# A helical minibinder against a Nocardia YbaB/EbfC protein

The surface this binder covered was mostly helical: a long stretch of leucines, isoleucines and phenylalanines, with a short loop and several arginines at one end. It belonged to a YbaB/EbfC family nucleoid-associated protein from Nocardia, and an 87-residue minibinder lay against it with two helices and their connecting loop.

Target sequence: MKTMGVSRVAISNPDELNDLVNKTFDQIKAFEDRAHSALLHASTQSFTGTSRDKQVTATVSGDGRMVLGVRLERGFGDLSRPAWALADDIDIACAGIVEAIRDARRQAVSNSIQQLAREFPEAFELLKDLEQ

Starting binder: ERERERERERERKRESIIIFLDKLKKIMILLTMIKFLEYLAEFDDDDEEAAALKSLAKKFERAADRLIPKFLKAVPPEFLPPFAPRL

Predicted structure:
Amino acid sequence: MKTMGVSRVAISNPDELNDLVNKTFDQIKAFEDRAHSALLHASTQSFTGTSRDKQVTATVSGDGRMVLGVRLERGFGDLSRPAWALADDIDIACAGIVEAIRDARRQAVSNSIQQLAREFPEAFELLKDLEQ
Amino acid sequence: ERERERERERERKRESIIIFLDKLKKIMILLTMIKFLEYLAEFDDDDEEAAALKSLAKKFERAADRLIPKFLKAVPPEFLPPFAPRL
């Protein structure tokens, strides 16, 4: 069992107990504020993904919640194609858009996990200790 | 001699409060991580990316579940709910 620090607080009285409690809640609040700030910072980032055929690119916010843009590459909706092929073109484009958004979100999630591990090592060490 | 016993009692009480506060901080850290991982994972459940975040959140949740019983045993009597110590 590990306890925090060397005891510098004199023999217990109401003020010393209150100081210990207040300091602990300040540390908890500071950790929560750091986590919230990291999330806000992530929301200002963007990540770009592509469909498997590379015909669609999509950009999402770093928290993955907002689609910031979608770009269709040259060749989508080729007007020289017969009208009866249009339904297939639409289906392909829709699938490509979904693929590109999911790929962008994969990158955002990977970055978020790496950022959390980098910025909050104490949380991941605690996780390791409690997993055995 | 009696003064020494009271001094030892104050030291044990102070140490138990420190242990309780340390466990409280650890639980709050774990809960904060769970909250933010689940916030990030508000995508479709079948999405592999959301599943990775939810899996990580579950690991933190299991860690918190292991720590909670130890935390409850460390609660000083003066912090317990009023059914017992509120007098």

Every complex we will look at was modeled, and every binding outcome was a prediction, never a measurement. Each step was made on the best design so far and compared with it, and its substitutions were carried forward only if the prediction improved.

## I19A

We began with I19A, and predicted binding was far weaker. Neither isoleucine nor alanine at this spot in the binder's first helix kept in touch with the target. Elsewhere, binder Tyr39 lost a backbone hydrogen bond to target Arg65, but the contacts hardly explained so large a drop. Perhaps Ile19 supported the binder's own fold.

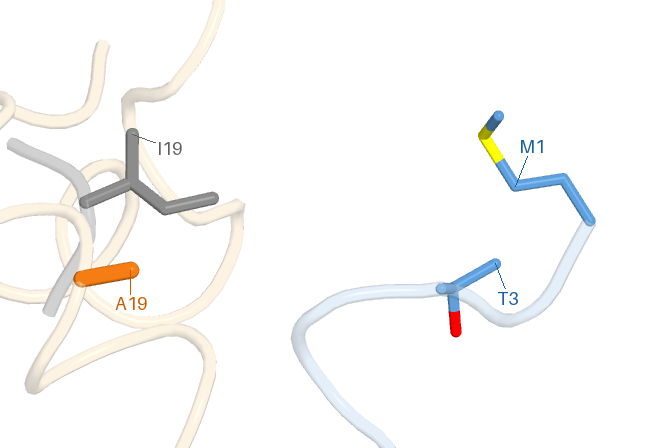
I19A with target Met1 and Thr3, showing the old side chain in gray, the new one in orange and target residues in blue. Each close-up shows one of several predicted models, with close polar atoms joined by dashes; the text counts only contacts that most of the models share.

## K59R

K59R, in the second helix, was expected to enhance affinity. Binder Lys59 had rested against target Leu127. Arginine kept that contact and added a salt bridge to target Glu131, probably because its longer side chain and broad charged tip reached the carboxylate more easily. This became the best design so far.

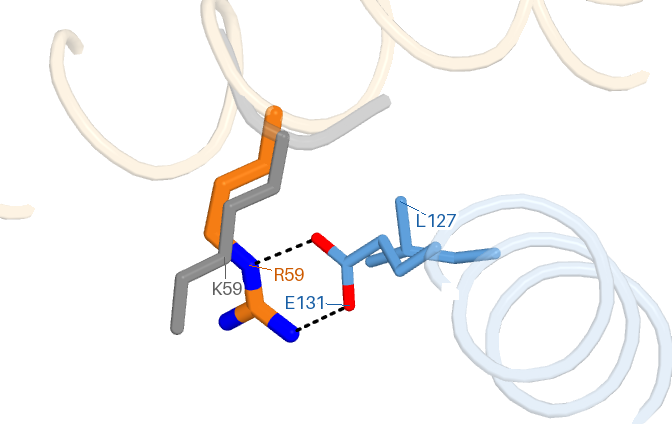
K59R with target Leu127 and Glu131.

## L37F

L37F was predicted to be very damaging. In the first helix, binder Leu37 had met target Leu116, whereas phenylalanine met target Ile113 and Phe124 instead. Nearby, binder Met33 lost target Phe120. The ring was just as hydrophobic, so the likely trouble was its size and shape.

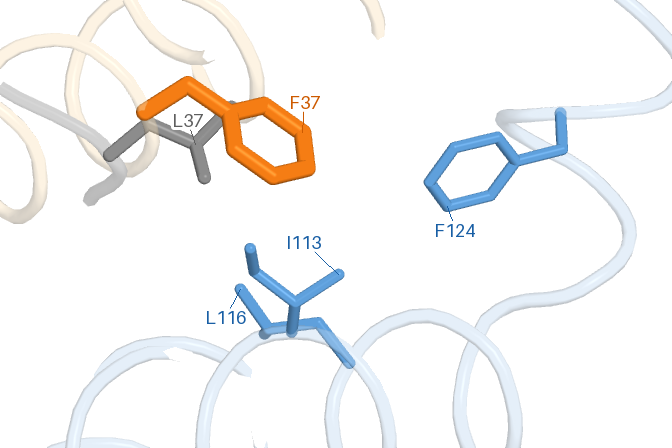
L37F with target Ile113, Leu116 and Phe124.

## R14K + L30W + F79L

With R14K + L30W + F79L, predicted binding was much weaker, and the binder could no longer be placed reliably. Binder Arg14 had formed a salt bridge with target Glu16, binder Leu30 had lain against target Leu126, and binder Phe79 had grazed target Val21. Crowding by tryptophan was plausible, but we could not single it out.

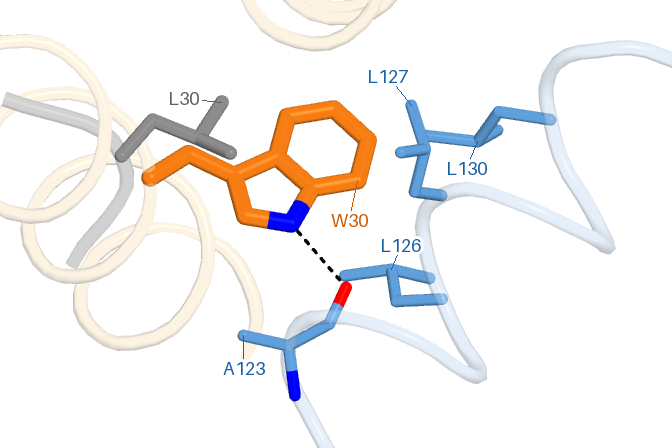
L30W with target Ala123, Leu126, Leu127 and Leu130.

## L30V + E42Q + R66L

The combination L30V + E42Q + R66L was expected to reduce affinity. Binder Val30 still reached target Leu126. Binder Gln42 stayed against target Arg65 but had no charge for the salt bridge, and binder Leu66 only brushed target Leu130, whose backbone the arginine had hydrogen-bonded. Either polar loss could have contributed.

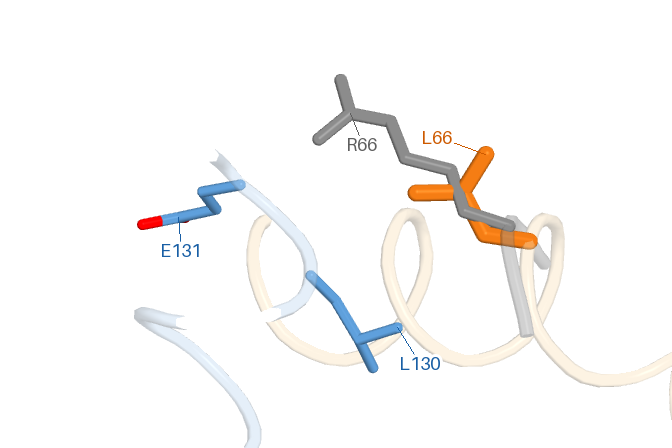
R66L with target Leu130 and Glu131.

## F43W + D47Q + E49Q

Next came F43W + D47Q + E49Q, predicted to diminish binding sharply. In the binder's loop, Trp43 traded target Gly64 and Arg105 for Asp63 and Val109. Binder Asp47 and Glu49 had formed salt bridges with target Arg105 and Arg106, respectively, and the glutamines kept neither. Removing negative charge opposite these arginines was a likely cost.

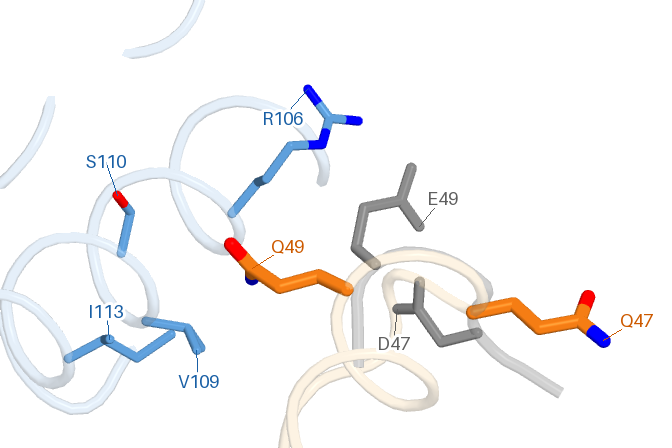
E49Q and D47Q with target Arg106, Val109, Ser110 and Ile113, the old binder laid onto the new pose.

## K25S + K26G + R59Y

K25S + K26G + R59Y was predicted to be highly harmful, and no dependable binding arrangement emerged. Binder Lys25 had hydrogen-bonded to target Gln27 and leaned on Ile28, while binder Lys26 had covered target Leu126. Serine and glycine lacked that reach, glycine tends to loosen helices, and tyrosine could not replace binder Arg59's salt bridge. Any of these might have mattered.

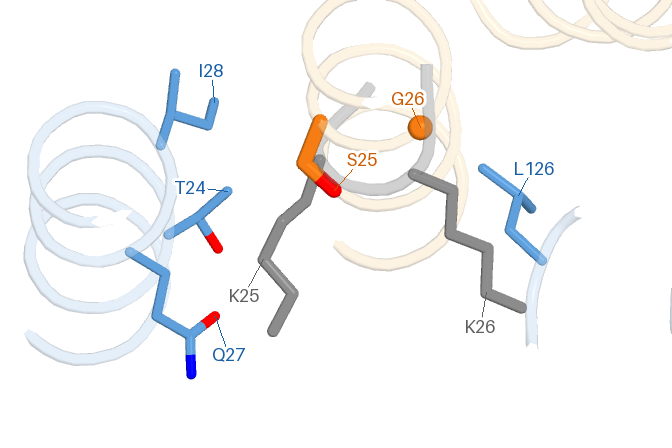
K25S and K26G with target Thr24, Gln27, Ile28 and Leu126.

## E1M + F36V + D45E

After E1M + F36V + D45E, predicted binding was stronger. Binder positions 1 and 45 had no lasting target contact before or after. In the first helix, binder Phe36 had touched target Ala35, Ala38, Leu39 and Leu116, and valine kept only the leucines. A smaller side chain may have let the helices settle together, though no substitution was tested alone. All three entered the best design so far.

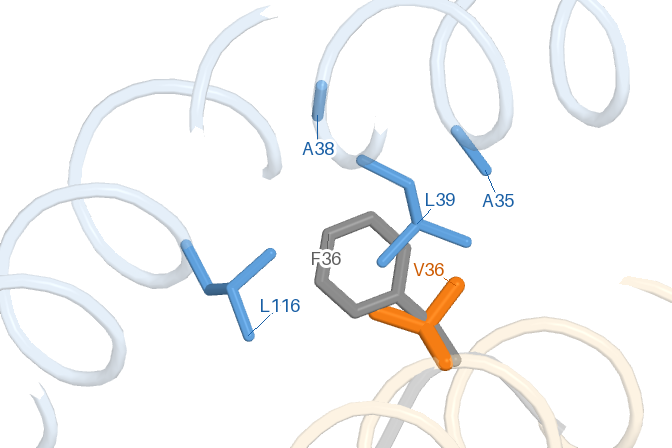
F36V with target Ala35, Ala38, Leu39 and Leu116.

## P82A

P82A was predicted to be harmless, but brought no gain and was not kept. Neither residue in the binder's tail engaged the target, and the proline's rigidity seemed dispensable.

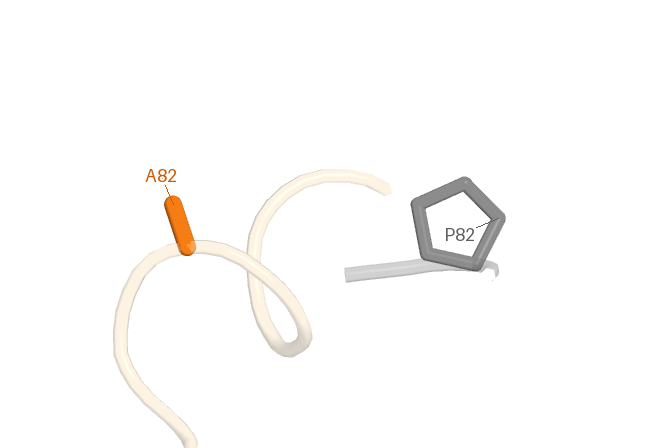
P82A, the old binder laid onto the new pose, with no target residue close enough to draw.

## F43P

F43P left predicted binding about the same. Binder Phe43 had spanned target Gly64, Arg65, Arg105 and Val109. Proline kept Gly64 and Arg65, while binder Leu40 gained a backbone hydrogen bond to target Arg105. That bond, or a stiffer loop, may have offset the missing ring. We stayed with phenylalanine.

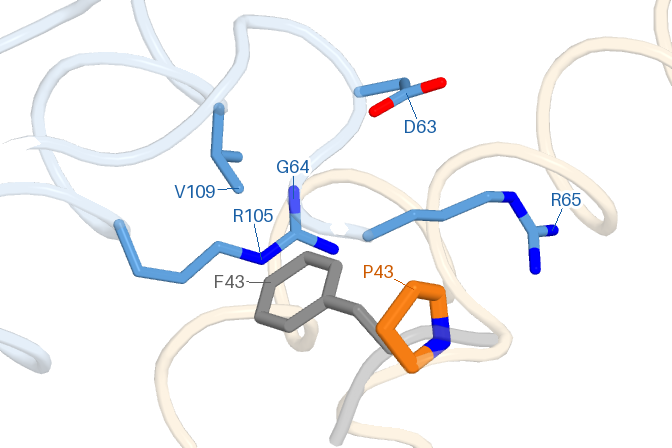
F43P with target Asp63, Gly64, Arg65, Arg105 and Val109.

## K13E

The charge reversal K13E was predicted to be tolerated, without benefit. This position, early in the binder's first helix, held no steady contact with the target in either form, which probably explained the indifference.

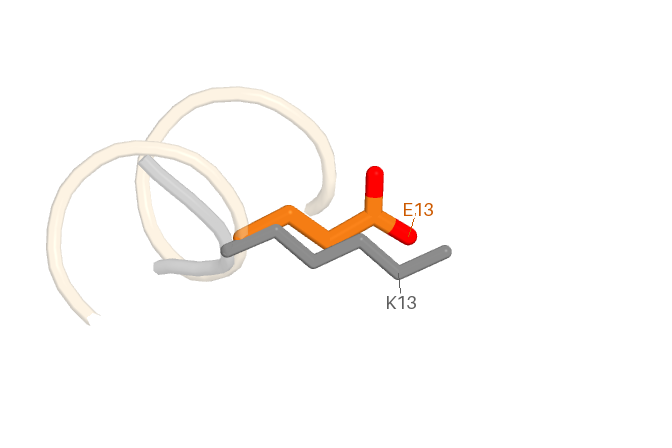
K13E, with no target residue close enough to draw.

## M33F + V36A + R66Y

Predicted binding for M33F + V36A + R66Y was weaker. Binder Phe33 gained target Leu116 but lost Phe31, which the flexible methionine had reached. Binder Ala36 kept target Leu39 and lost Leu116, hinting that this position could be too small. Binder Tyr66 lay against target Leu130 without arginine's hydrogen bonds to the backbone of Leu130 and Glu131. The blame could not be divided.

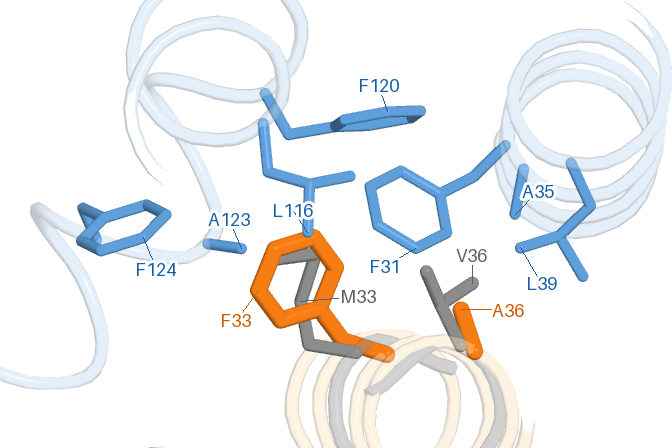
M33F and V36A with target Phe31, Ala35, Leu39, Leu116, Phe120, Ala123 and Phe124.

## I29W + L40F + L53K

I29W + L40F + L53K was predicted to diminish binding. Binder Trp29 kept target Phe31 but exchanged Ala123 and Leu126 for Glu122. Binder Phe40 added target Ala42 and Ser112 to leucine's contacts. Binder Lys53 still met target Val109 and Ile113, but brought a positive charge to a hydrophobic patch near arginines. Extra bulk, misplaced charge or both may have outweighed the added contacts.

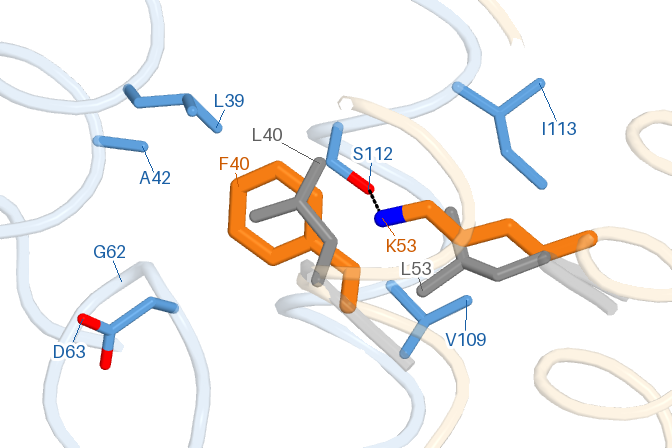
L40F and L53K with target Leu39, Ala42, Asp63, Val109, Ser112 and Ile113.

## E49F + L53T + L56R

E49F + L53T + L56R, all in the second helix, was expected to reduce affinity greatly. Binder Phe49 touched target Arg106 but gave up glutamate's salt bridges to Arg102 and Arg106. Binder Thr53 scarcely reached target Val109 and Ile113, and binder Arg56 kept target Ile113 but lost Phe124. Together they seemed to invert the chemistry, with a nonpolar group facing charges and polar groups facing a hydrophobic surface.

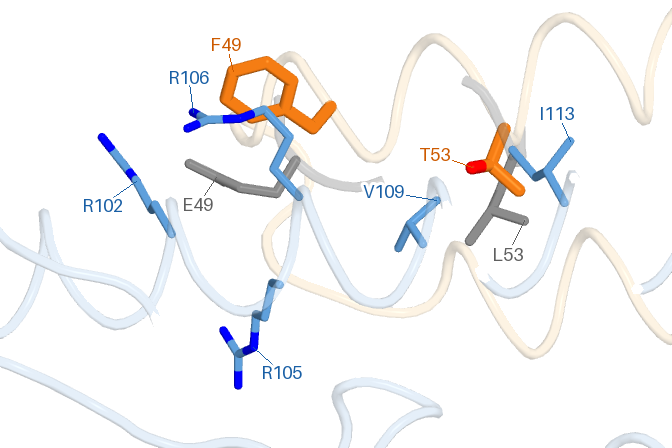
E49F and L53T with target Arg102, Arg105, Arg106, Val109 and Ile113.

## T32I

With T32I, expected affinity was essentially unchanged. Both side chains in the binder's first helix sat against target Phe31 and Glu32. They branch alike, and this partly polar site apparently offered no reward for extra hydrophobicity, so threonine stayed.

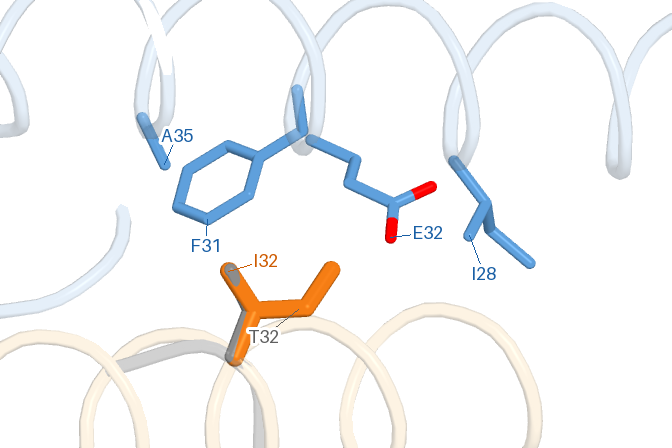
T32I with target Ile28, Phe31, Glu32 and Ala35.

## R10Q + F43W + L53M

R10Q + F43W + L53M was predicted to be tolerated, though no improvement. Binder Gln10 gave up only a faint contact with target Asn13, and binder Met53 preserved the hydrophobic cover of target Val109 and Ile113. Binder Trp43 kept target Gly64, Arg105 and Val109, lost Arg65, and hydrogen-bonded to the backbone of Asp63.

Since tryptophan was acceptable here, the earlier drop with F43W more likely involved D47Q and E49Q. Yet binder Glu49 lost its salt bridge to target Arg106 in this step, so that particular pairing did not appear essential.

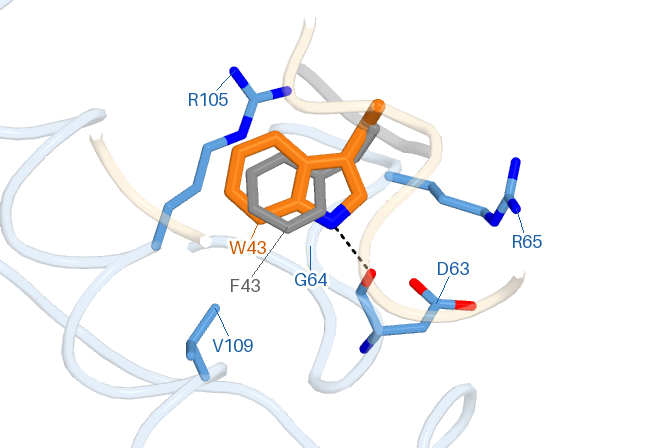
F43W with target Asp63, Gly64, Arg65, Arg105 and Val109.

## V36I

V36I made little difference to predicted binding. Binder Ile36 kept valine's contacts with target Leu39 and Leu116 and added Ala35. Either medium-sized branched side chain seemed to fill the space adequately, and valine remained.

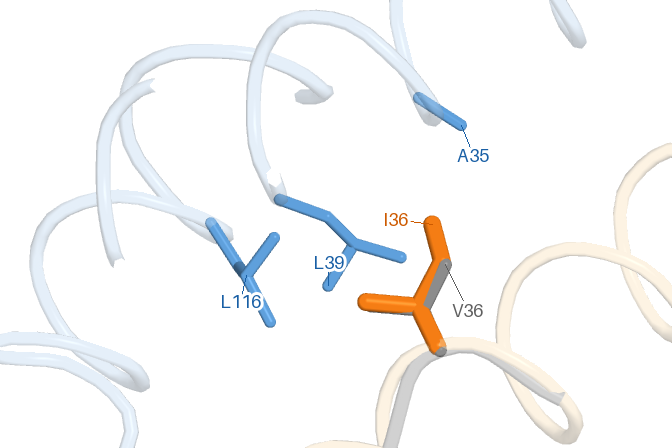
V36I with target Ala35, Leu39 and Leu116.

## Y39T + E48R + E49I

For Y39T + E48R + E49I, predicted binding was far weaker. Binder Thr39 kept target Leu39 but lost tyrosine's contact and backbone hydrogen bond with target Arg65. Binder Ile49 touched target Arg106 and Val109 without forming salt bridges. Binder position 48 stayed clear of the target, although arginine there made the region less negative. Again a drop accompanied the removal of binder Glu49, and again other changes came with it.

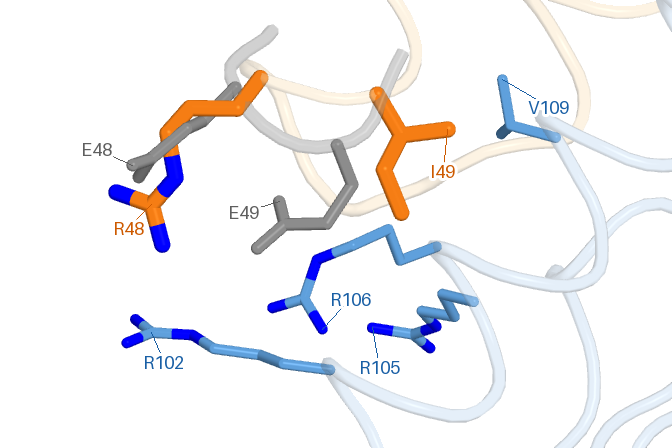
E49I and E48R with target Arg102, Arg105, Arg106 and Val109.

## L37I + F43R + F60L

L37I + F43R + F60L was predicted to be severely damaging. Binder Ile37 made only glancing contact with target Leu116, echoing the loss of that contact with phenylalanine. Binder Arg43 put a positive charge close to target Arg65, where repulsion was likely. Binder Leu60 kept target Leu127 but lost Ala123 and Phe124, which the ring had covered. Each was a plausible contributor.

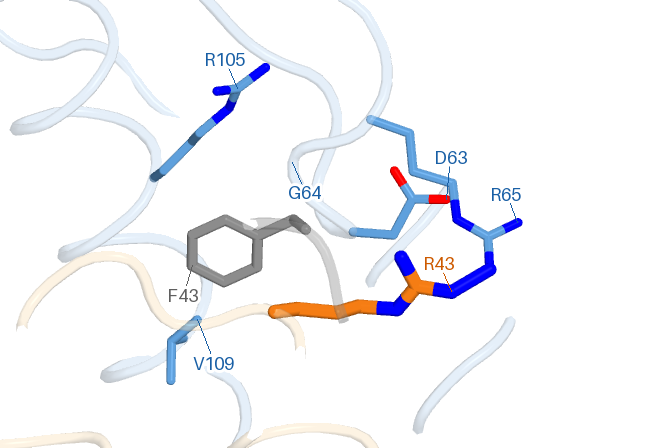
F43R with target Asp63, Gly64, Arg65, Arg105 and Val109.

## The resulting design

The best design overall carried E1M + F36V + D45E + K59R. Its predicted binding was stronger than that of the starting binder, and its interface was modeled with confidence.

Final binder: MRERERERERERKRESIIIFLDKLKKIMILLTMIKVLEYLAEFDEDDEEAAALKSLAKRFERAADRLIPKFLKAVPPEFLPPFAPRL

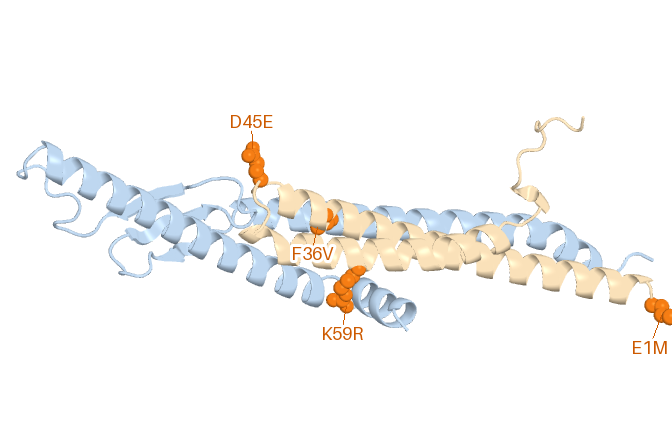
The whole final complex, with the target in pale blue, the binder in pale orange and side chains that differ from the start as orange spheres.

## What this target wanted from a binder

The predictions favored a closely fitted hydrophobic center. Binder Ile17, Leu21, Leu24 and Met28 followed the target from Leu17 to Ile28, though they were never varied. Binder Ile29, Leu30, Met33, Leu37, Leu56 and Phe60 covered target Phe31 and the stretch from Ile113 to Leu127. Leucine was preferred at binder position 37, valine or isoleucine suited 36, and leucine or methionine suited 53.

Around that center, the predictions favored complementary polar groups. The clearest case was binder Arg59 opposite target Glu131. Combined substitutions also pointed, less firmly, to keeping binder Glu49 by target Arg102 and Arg106, binder Tyr39 and Glu42 by target Arg65, and binder Arg66 by the backbone of target Leu130 and Glu131. Binder positions 13, 32 and 82 allowed change, and 43 accepted several uncharged rings.

The things to avoid, by these predictions, were extra bulk in the center, polar or charged residues on its hydrophobic patches, and positive charge facing the target's arginines. They also argued for keeping binder Ile19, where alanine was costly even though neither side chain held on to the target.